# Reshaping a nanobody against an AraC family regulator

The starting design is a 122-residue nanobody that sits against the strands and loops of an AraC family transcriptional regulator, the arabinose operon regulatory protein from Paenibacillaceae. All structures and binding effects here are computed, so experiments might show something different.

The target, possibly one domain of the protein: MLMIQRLRIDNEQEWNKENQQTVLNDFYFSLVTYGKCVYWVNDQKIIMDKGGILLIPPGNSFKWKYIPTVFHSKYVVEFNTKQDFTSLPLIMKDSHTHLQAGCFSILHEKMKIIGSQWTEKMPYYEVYASSVFTEVLIHINRELDRGPVTPDKYRYAELMKNYIRENYRSKITKEDLADVIQKSPNYTATLFSSVTGQTISEYVHSIRVKKALYMLEESQFTVAELSEFLGYSDVSYFSRVFKQIIGVSPSDYAHHKLIYL

The starting binder: ELQLVESGGGLVQAGGSLTVSCAASGRTISTLELAWSRQAPGKERELVAGIDPGGSTNYADTVKGRFTISRDNAKNTLYLQMNSLKPEDTAMYYCAADDLNSDSSDGFVDYWGQGTQVTVSG

Folding the sequences together gives this model.
Amino acid sequence: MLMIQRLRIDNEQEWNKENQQTVLNDFYFSLVTYGKCVYWVNDQKIIMDKGGILLIPPGNSFKWKYIPTVFHSKYVVEFNTKQDFTSLPLIMKDSHTHLQAGCFSILHEKMKIIGSQWTEKMPYYEVYASSVFTEVLIHINRELDRGPVTPDKYRYAELMKNYIRENYRSKITKEDLADVIQKSPNYTATLFSSVTGQTISEYVHSIRVKKALYMLEESQFTVAELSEFLGYSDVSYFSRVFKQIIGVSPSDYAHHKLIYL
Amino acid sequence: ELQLVESGGGLVQAGGSLTVSCAASGRTISTLELAWSRQAPGKERELVAGIDPGGSTNYADTVKGRFTISRDNAKNTLYLQMNSLKPEDTAMYYCAADDLNSDSSDGFVDYWGQGTQVTVSG
Repeated sequence: MLMIQRLRIDNEQEWNKENQQTVLNDFYFSLVTYGKCVYWVNDQKIIMDKGGILLIPPGNSFKWKYIPTVFHSKYVVEFNTKQDFTSLPLIMKDSHTHLQAGCFSILHEKMKIIGSQWTEKMPYYEVYASSVFTEVLIHINRELDRGPVTPDKYRYAELMKNYIRENYRSKITKEDLADVIQKSPNYTATLFSSVTGQTISEYVHSIRVKKALYMLEESQFTVAELSEFLGYSDVSYFSRVFKQIIGVSPSDYAHHKLIYL
Repeated sequence: ELQLVESGGGLVQAGGSLTVSCAASGRTISTLELAWSRQAPGKERELVAGIDPGGSTNYADTVKGRFTISRDNAKNTLYLQMNSLKPEDTAMYYCAADDLNSDSSDGFVDYWGQGTQVTVSG
């Protein structure tokens, strides 16, 4: 039987000053219903957004930080289990579990029930809340058990973003990123767009343009030098991409920067 | 390093309108999460409005329908249009930005301006 120790609903008005690393005595569960927040589990950074689930077993260290510019809401459940709760493999892992909930609406409705039980404290509310929370964990475990094409979408996206950050000066294709996550190119492209809101090409250009802005602010480089450094073979193409993202050409941006000096 | 400077604050009558601006320098804002927060005397700072790099906006319930956040990446500037102002809107208004991709030991770097005072008289 699961024993819920604490349930809370965190939001942006609870400006979190608790960024100290701590070691968990209980299981820690979080479901983000709105916005974004950031966790570190054993020093691994995890950005959570709507539908994001994080389950951390006892004995792991973690900290979190609210993003002060982003509204958010999440459910947090701290709980223990009886020894030998082996029917749910999700609970028996020593490592944390992070995934994007494919069944978010179902989970969210169940969390609302748990929240109302914990607030109203009707007779048997602890058993009732624990039973509904067990259903939440069942849905998550079923989602994890789906065939080889149901991995954590956000984990794959982070691997791809890391690859892009390290290789943006070279041509990057969906085939390259598909190799990183060991999926088909089409699945990879669809996954990247669904998670980031951008195509792979758009994201690569955004990283290159972000670097170009930094290099122009250092005032050491011509537009032609930036284009070559960033992996563009055509300076005119680079200038169009930069203007599309920034709103002005690289030459105009450099002139605009000087006016502000 | 990103610097944020607010302007446009002042005294306004209840029911009036005001626009506050936040000029960014040192780097561009196009990839940043941007927001306006406010702090009334004796109260904690609260998030008022946010806008992401893609242009999606969100608002505190207390300001929905009255305030509009916008960004102009070409001018490197964030705006807050405040209409139908109430005395309860009296606060120091802060511009803020988050770079979630930073490698800081605290996970990301947030930037804050010094604030601009908005005072709404009844």

Numbering runs sequentially along each chain and follows no antibody scheme.

The binder's Leu47, Asp98 and Phe108 gather around the target loop from Ile67 to Phe71. In CDR1, Glu33 forms a salt bridge with target Lys36. In CDR2, Asn58 meets target Tyr34, while the CDR3 backbone hydrogen-bonds to target Lys45. Each step makes one or more swaps in the incumbent, the best design so far.

## Step 1: N58Y

The binder's Asn58 hydrogen-bonds to target Tyr34 and rests against both it and target Phe71. If N58Y is tested, it should come out ahead of the starting design, so it becomes the incumbent.

Tyr58 gives up that hydrogen bond but keeps both aromatic neighbours and reaches target Gly35. The binder's Tyr59 backbone now bonds to target Tyr34, and its Asp52 pairs with target Lys36, although some CDR3 contacts fade. The larger ring probably seats CDR2 more snugly.

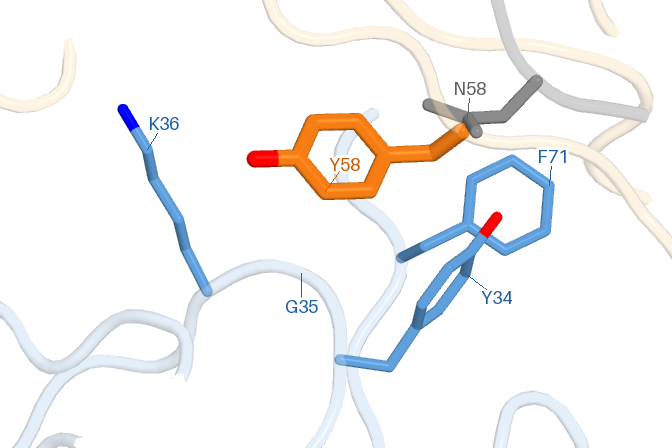
N58Y, with the old side chain gray, the new one orange, and target Tyr34, Gly35, Lys36 and Phe71 blue. Each close-up shows one of several predicted models, with close polar atoms joined by dashes; a bond that most other predictions lack is treated as absent in the text.

## Step 2: G107P

Gly107 in CDR3 only grazes target Trp40 and Lys65. The predicted consequence of G107P is preserved binding, and the incumbent stays.

Pro107 makes no lasting contact. The loop apparently tolerates a stiffer backbone here without profiting from it.

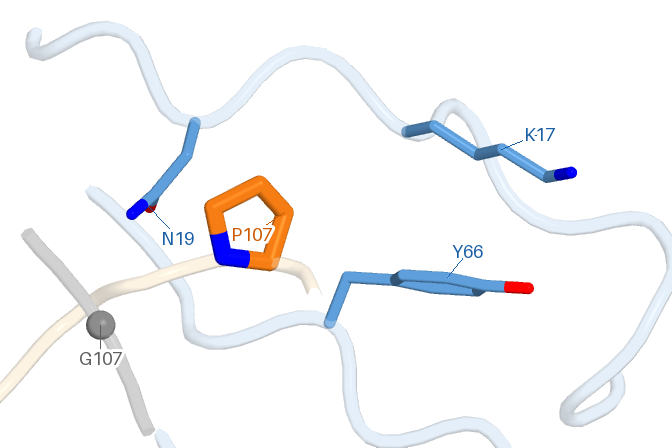
G107P, with the old binder overlaid on the new pose and target Lys17, Asn19 and Tyr66 drawn.

## Step 3: L32F, E33D, Y58N and G107P

In CDR1, Leu32 has no steady partner, while Glu33 touches target Lys36 and Val70. Binder Tyr58 covers target Tyr34, Gly35 and Phe71, and binder Gly107 skims the surface. Carrying these swaps, the nanobody is predicted to bind far more weakly than the incumbent, so they are dropped.

The pose shifts, and neither Phe32 nor Pro107 engages. The shorter Asp33 loses the salt bridge to target Lys36, and the CDR2 contacts gained in step 1 disappear. Both losses plausibly contribute.

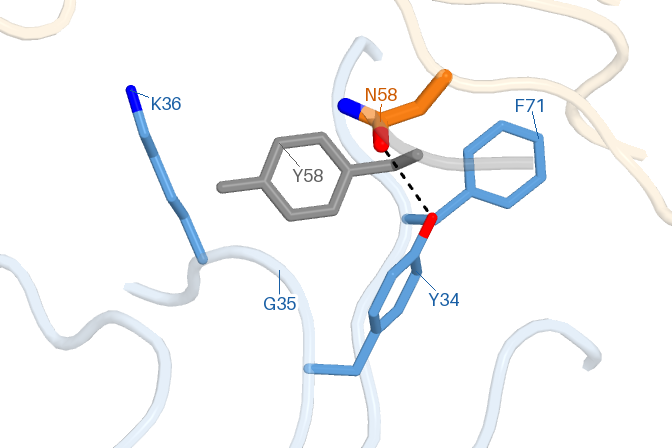
Y58N beside target Tyr34, Gly35, Lys36 and Phe71.

## Step 4: S56R and D98T

Ser56 in CDR2 has no steady contact, and Asp98 in CDR3 now only brushes target Ile67 and Thr69. If this pair is tested, it should come out ahead of the incumbent, and both swaps are kept.

Arg56 forms a salt bridge with target Asp49, despite lying near the positive target Lys36. Thr98 hydrogen-bonds to target Thr69 and leans on target Val70, a setting suited to its hydroxyl and methyl groups. Binder Asp106 also pairs with target Lys65. Either swap could account for the gain.

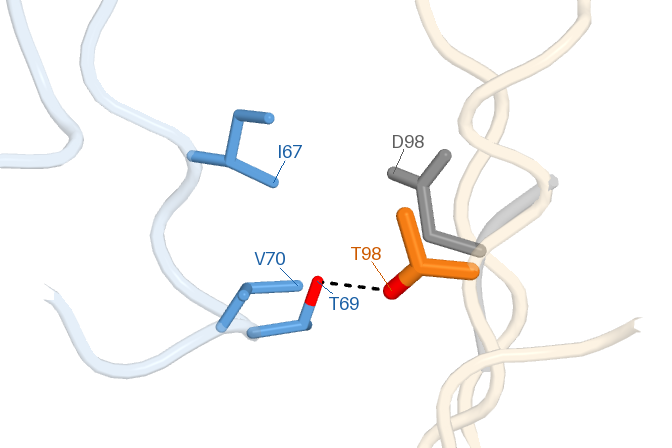
D98T beside target Ile67, Thr69 and Val70.

## Step 5: G54D, G107P, V109T and D110V

Gly54 in CDR2 and Val109 in CDR3 lack steady partners. The binder's Gly107 backbone now bonds to target Lys45, and its Asp110 rests on target Thr69. The expected consequence of these swaps is strengthened binding, and all four carry forward.

Val110 keeps the contact with target Thr69, Pro107 loses the backbone bond, and Asp54 and Thr109 remain unengaged. Binder Ala35, Asp52 and Phe108 gain packing on target Thr69, Lys36 and Val38, respectively. Removing a charge from a packed position may help, but Val110's share cannot be separated from the others.

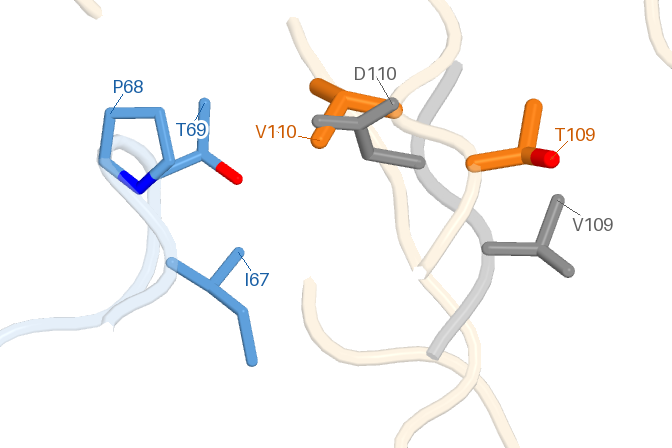
D110V and V109T with target Ile67, Pro68 and Thr69.

## Step 6: D52E, Y59N, S102R and F108T

Binder Asp52 pairs with target Lys36, while binder Tyr59 and Ser102 make backbone bonds to target Tyr34 and Lys45, respectively. Phe108 in CDR3 nestles among target Val38, Trp40, Lys45, Lys65 and Ile67. With these swaps, the nanobody is expected to be a weaker binder than the incumbent, which stays.

In the shifted pose, Glu52 keeps the salt bridge, but both backbone bonds go. Thr108 hydrogen-bonds to target Lys65 yet leaves target Trp40 and Lys45. The new bond probably cannot repay those losses.

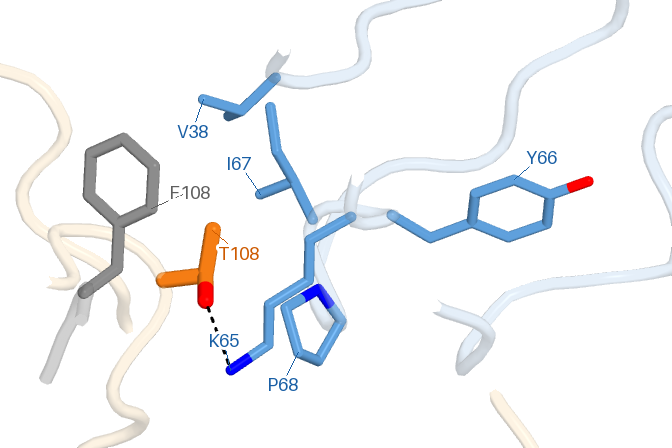
F108T, with the old binder overlaid on the new pose, near target Val38, Lys65, Tyr66, Ile67 and Pro68.

## Step 7: G50A, P53A, T98S and S105F

In CDR2, Gly50 grazes target Phe71 and Pro53 grazes target Lys36. In CDR3, Thr98 now only brushes target Ile67 and Thr69, and Ser105 has no steady partner. If this set is tested, it should fall far behind the incumbent, so it is set aside.

Ala50 presses on target Phe71 and Ser98 bonds to target Thr69, while Ala53 and Phe105 find no partner. The binder's Leu47, Ala96 and Val110 all lose their packing on target Thr69, suggesting a poorer fit around that loop.

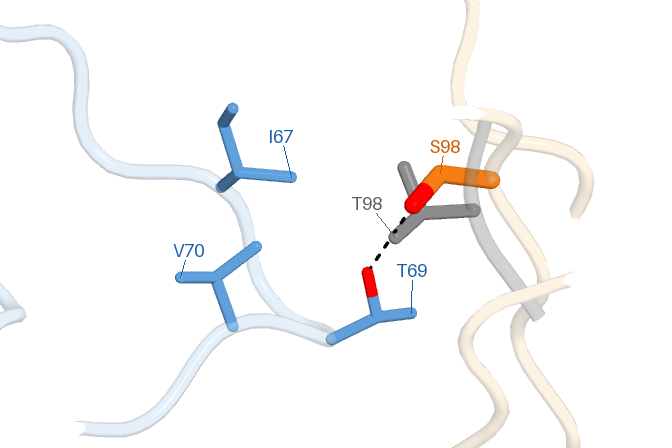
T98S beside target Ile67, Thr69 and Val70.

## Step 8: Y59L, T98D, S105N and F108L

Binder Tyr59 bonds through its backbone to target Tyr34. In CDR3, Thr98 lightly touches the target loop, Ser105 is free, and Phe108 fills the patch around target Val38. The modelled consequence is greatly weakened binding, and the incumbent holds.

Leu59 keeps the backbone bond, Asp98 bonds to target Thr69, and Asn105 skims target Trp40 and Asp43. Leu108 retains only target Ile67, and binder Ala96, Val110 and Trp112 come away from target Thr69. Leucine is hydrophobic, but it may lack the breadth of the ring it replaces.

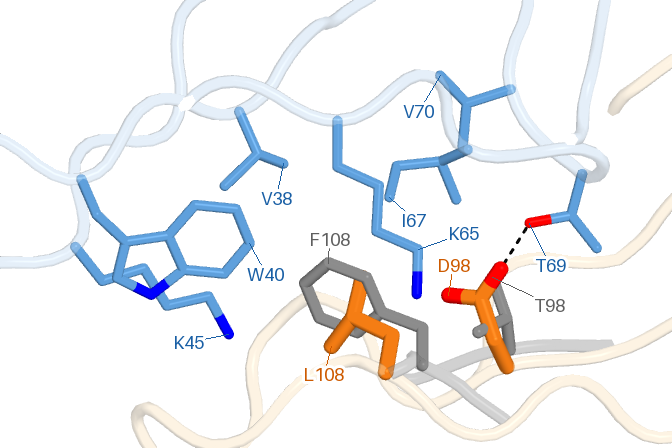
F108L and T98D among target Val38, Trp40, Lys45, Lys65, Ile67, Thr69 and Val70.

## Step 9: L100V, N101E, S104Q and D106E

These positions all lie in CDR3. Leu100 contacts target Lys36, Lys45 and Ile47, Asn101 brushes the latter two, Ser104 is free, and Asp106 now pairs with target Lys63. Carrying these swaps, the design is predicted to bind more weakly than the incumbent and is not kept.

The pose moves. Val100 keeps its backbone bond but trades target Lys36 for Ile67, Glu101 and Gln104 make only glancing contact, and Glu106 loses the salt bridge. That loss may matter, since keeping a charge does not guarantee keeping its geometry.

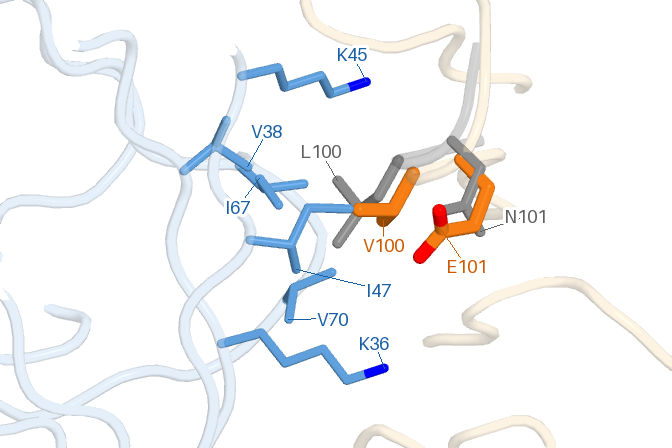
L100V and N101E with target Lys36, Val38, Lys45, Ile47, Ile67 and Val70.

## Step 10: Y58L, T98L, N101E and P107E

Binder Tyr58 lies across target Tyr34, Gly35 and Phe71, whereas Thr98, Asn101 and Pro107 in CDR3 touch the target only lightly. If tested, this combination should trail the incumbent by a wide margin, so it is dropped.

Leu98 meets target Ile67 and Val70, and the Glu107 backbone bonds to target Lys45. However, the pose shifts, Leu58 misses target Gly35, and binder Asp52 separates from target Lys36. A loosened CDR2 probably outweighs the new CDR3 contacts.

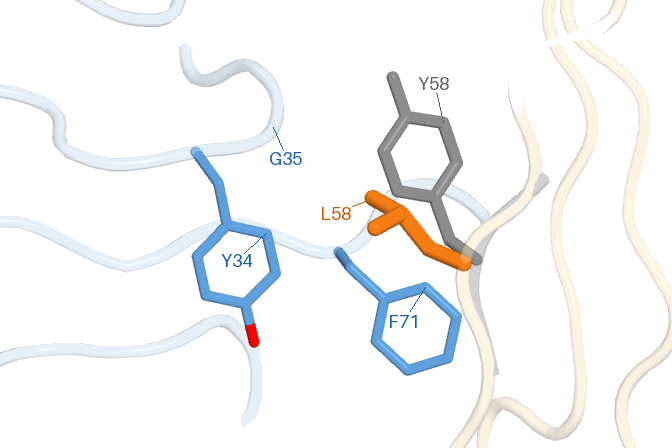
Y58L, with the old binder overlaid on the new pose, beside target Tyr34, Gly35 and Phe71.

## Step 11: G50V and R56Y

Binder Gly50 just reaches target Phe71, and binder Arg56 pairs with target Asp49. The predicted consequence of the two swaps is much weaker binding, and neither is kept.

Val50 contacts target Thr69, Val70 and Phe71, but Tyr56 loses the salt bridge and finds nothing in its place. The binder's Tyr59 backbone also releases target Tyr34. Crowding by the valine, the missing charge pair, or both could be responsible.

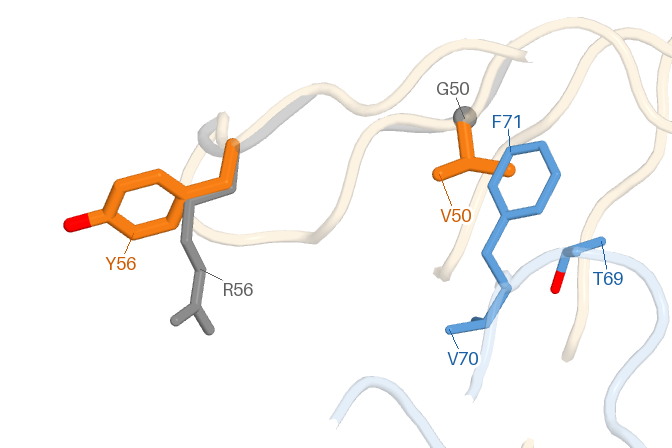
R56Y and G50V, with the old binder overlaid on the new pose and target Thr69, Val70 and Phe71 drawn.

## Step 12: Y58M

This swap replaces only the binder ring that covers target Tyr34, Gly35 and Phe71. Carrying Y58M, the nanobody is expected to be a far weaker binder than the incumbent, which remains.

Met58 touches both aromatic residues but not target Gly35. The pose shifts, and backbone bonds to target Tyr34 and Lys45 are lost. Together with step 1, this suggests that tyrosine's broad, rigid ring helps position the whole binder.

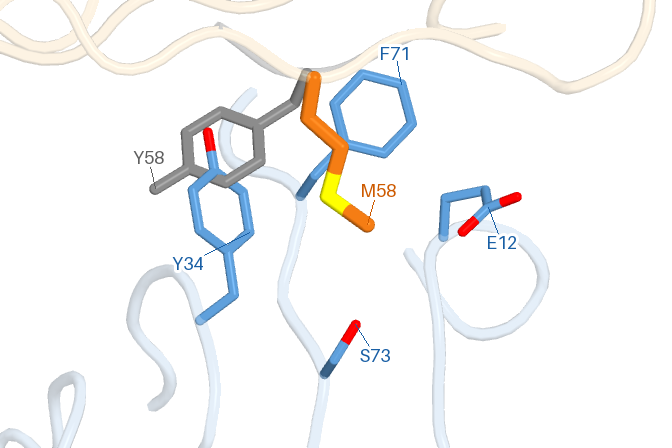
Y58M, with the old binder overlaid on the new pose, near target Glu12, Tyr34, Phe71 and Ser73.

## Step 13: G50Y and S104T

Binder Gly50 sits at the edge of target Phe71, and binder Ser104 has no lasting contact. If this pair is tested, it should finish far behind the incumbent, so it is discarded.

Tyr50 lies against target Val70 and Phe71, Thr104 stays free, and binder Ala96 and Trp112 lose target Thr69. Every larger residue tried in place of Gly50 accompanies a large predicted loss, hinting that space is tight, though none is tried alone.

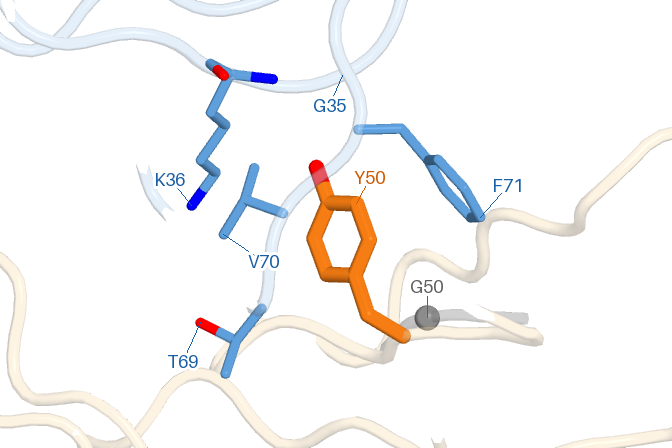
G50Y with target Gly35, Lys36, Thr69, Val70 and Phe71.

## Step 14: E33D, Y58D, S105Y and F108A

On the binder, Glu33 pairs with target Lys36, Tyr58 covers target Tyr34, Gly35 and Phe71, Ser105 is free, and Phe108 spans the patch around target Val38. The computed consequence is weakened binding, leaving the incumbent in place.

Asp58 hydrogen-bonds to target Tyr34, Tyr105 finds no partner, and Ala108 keeps only target Lys65. In the shifted pose, neither Asp33 nor Asp52 of the binder pairs with target Lys36. Lost packing and lost charge pairing probably both count.

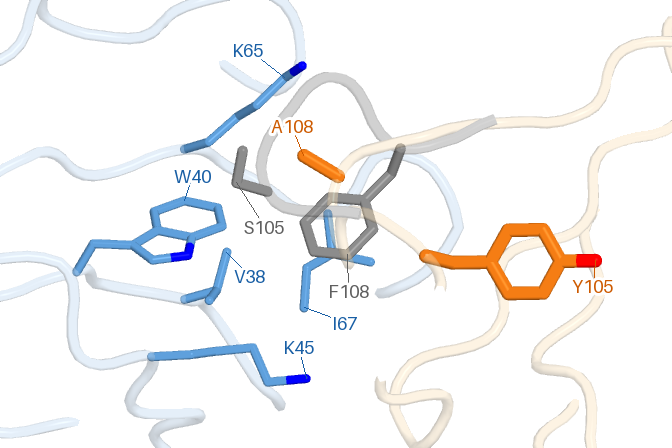
F108A and S105Y with target Val38, Trp40, Lys45, Lys65 and Ile67.

## The resulting design

The best design is the one from step 5, carrying G54D, S56R, N58Y, D98T, G107P, V109T and D110V. It is predicted to bind far better than the start, with a confidently modelled interface.

Its sequence: ELQLVESGGGLVQAGGSLTVSCAASGRTISTLELAWSRQAPGKERELVAGIDPDGRTYYADTVKGRFTISRDNAKNTLYLQMNSLKPEDTAMYYCAATDLNSDSSDPFTVYWGQGTQVTVSG

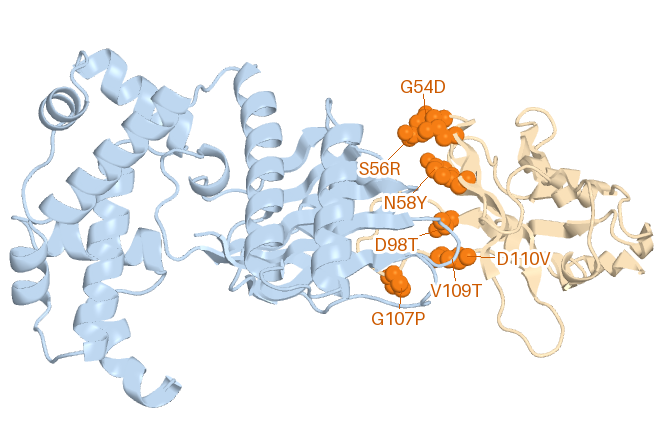
The final complex, with the target pale blue, the binder pale orange, and side chains that differ from the start as orange spheres.

## What this target wants

The predictions most clearly favor tyrosine at binder position 58, spread across target Tyr34, Gly35 and Phe71. Single swaps place it above both asparagine and methionine.

The other preferences are inferred from grouped swaps. The models favor binder Glu33 and Asp52 as acidic partners for target Lys36, binder Arg56 opposite target Asp49, and binder Asp106 near target Lys63. They favor a broad aromatic at binder position 108 and CDR3 backbone bonds to target Lys45. Around target Thr69, they favor close hydrophobic packing from binder Ala35, Leu47, Ala96, Val110 and Trp112, with a small, neutral Thr98 nearby.

The predictions argue against enlarging binder Gly50, shortening its Glu33 or shrinking its Phe108. A new local contact often arrives with losses elsewhere, so judge each swap by how the whole binder sits.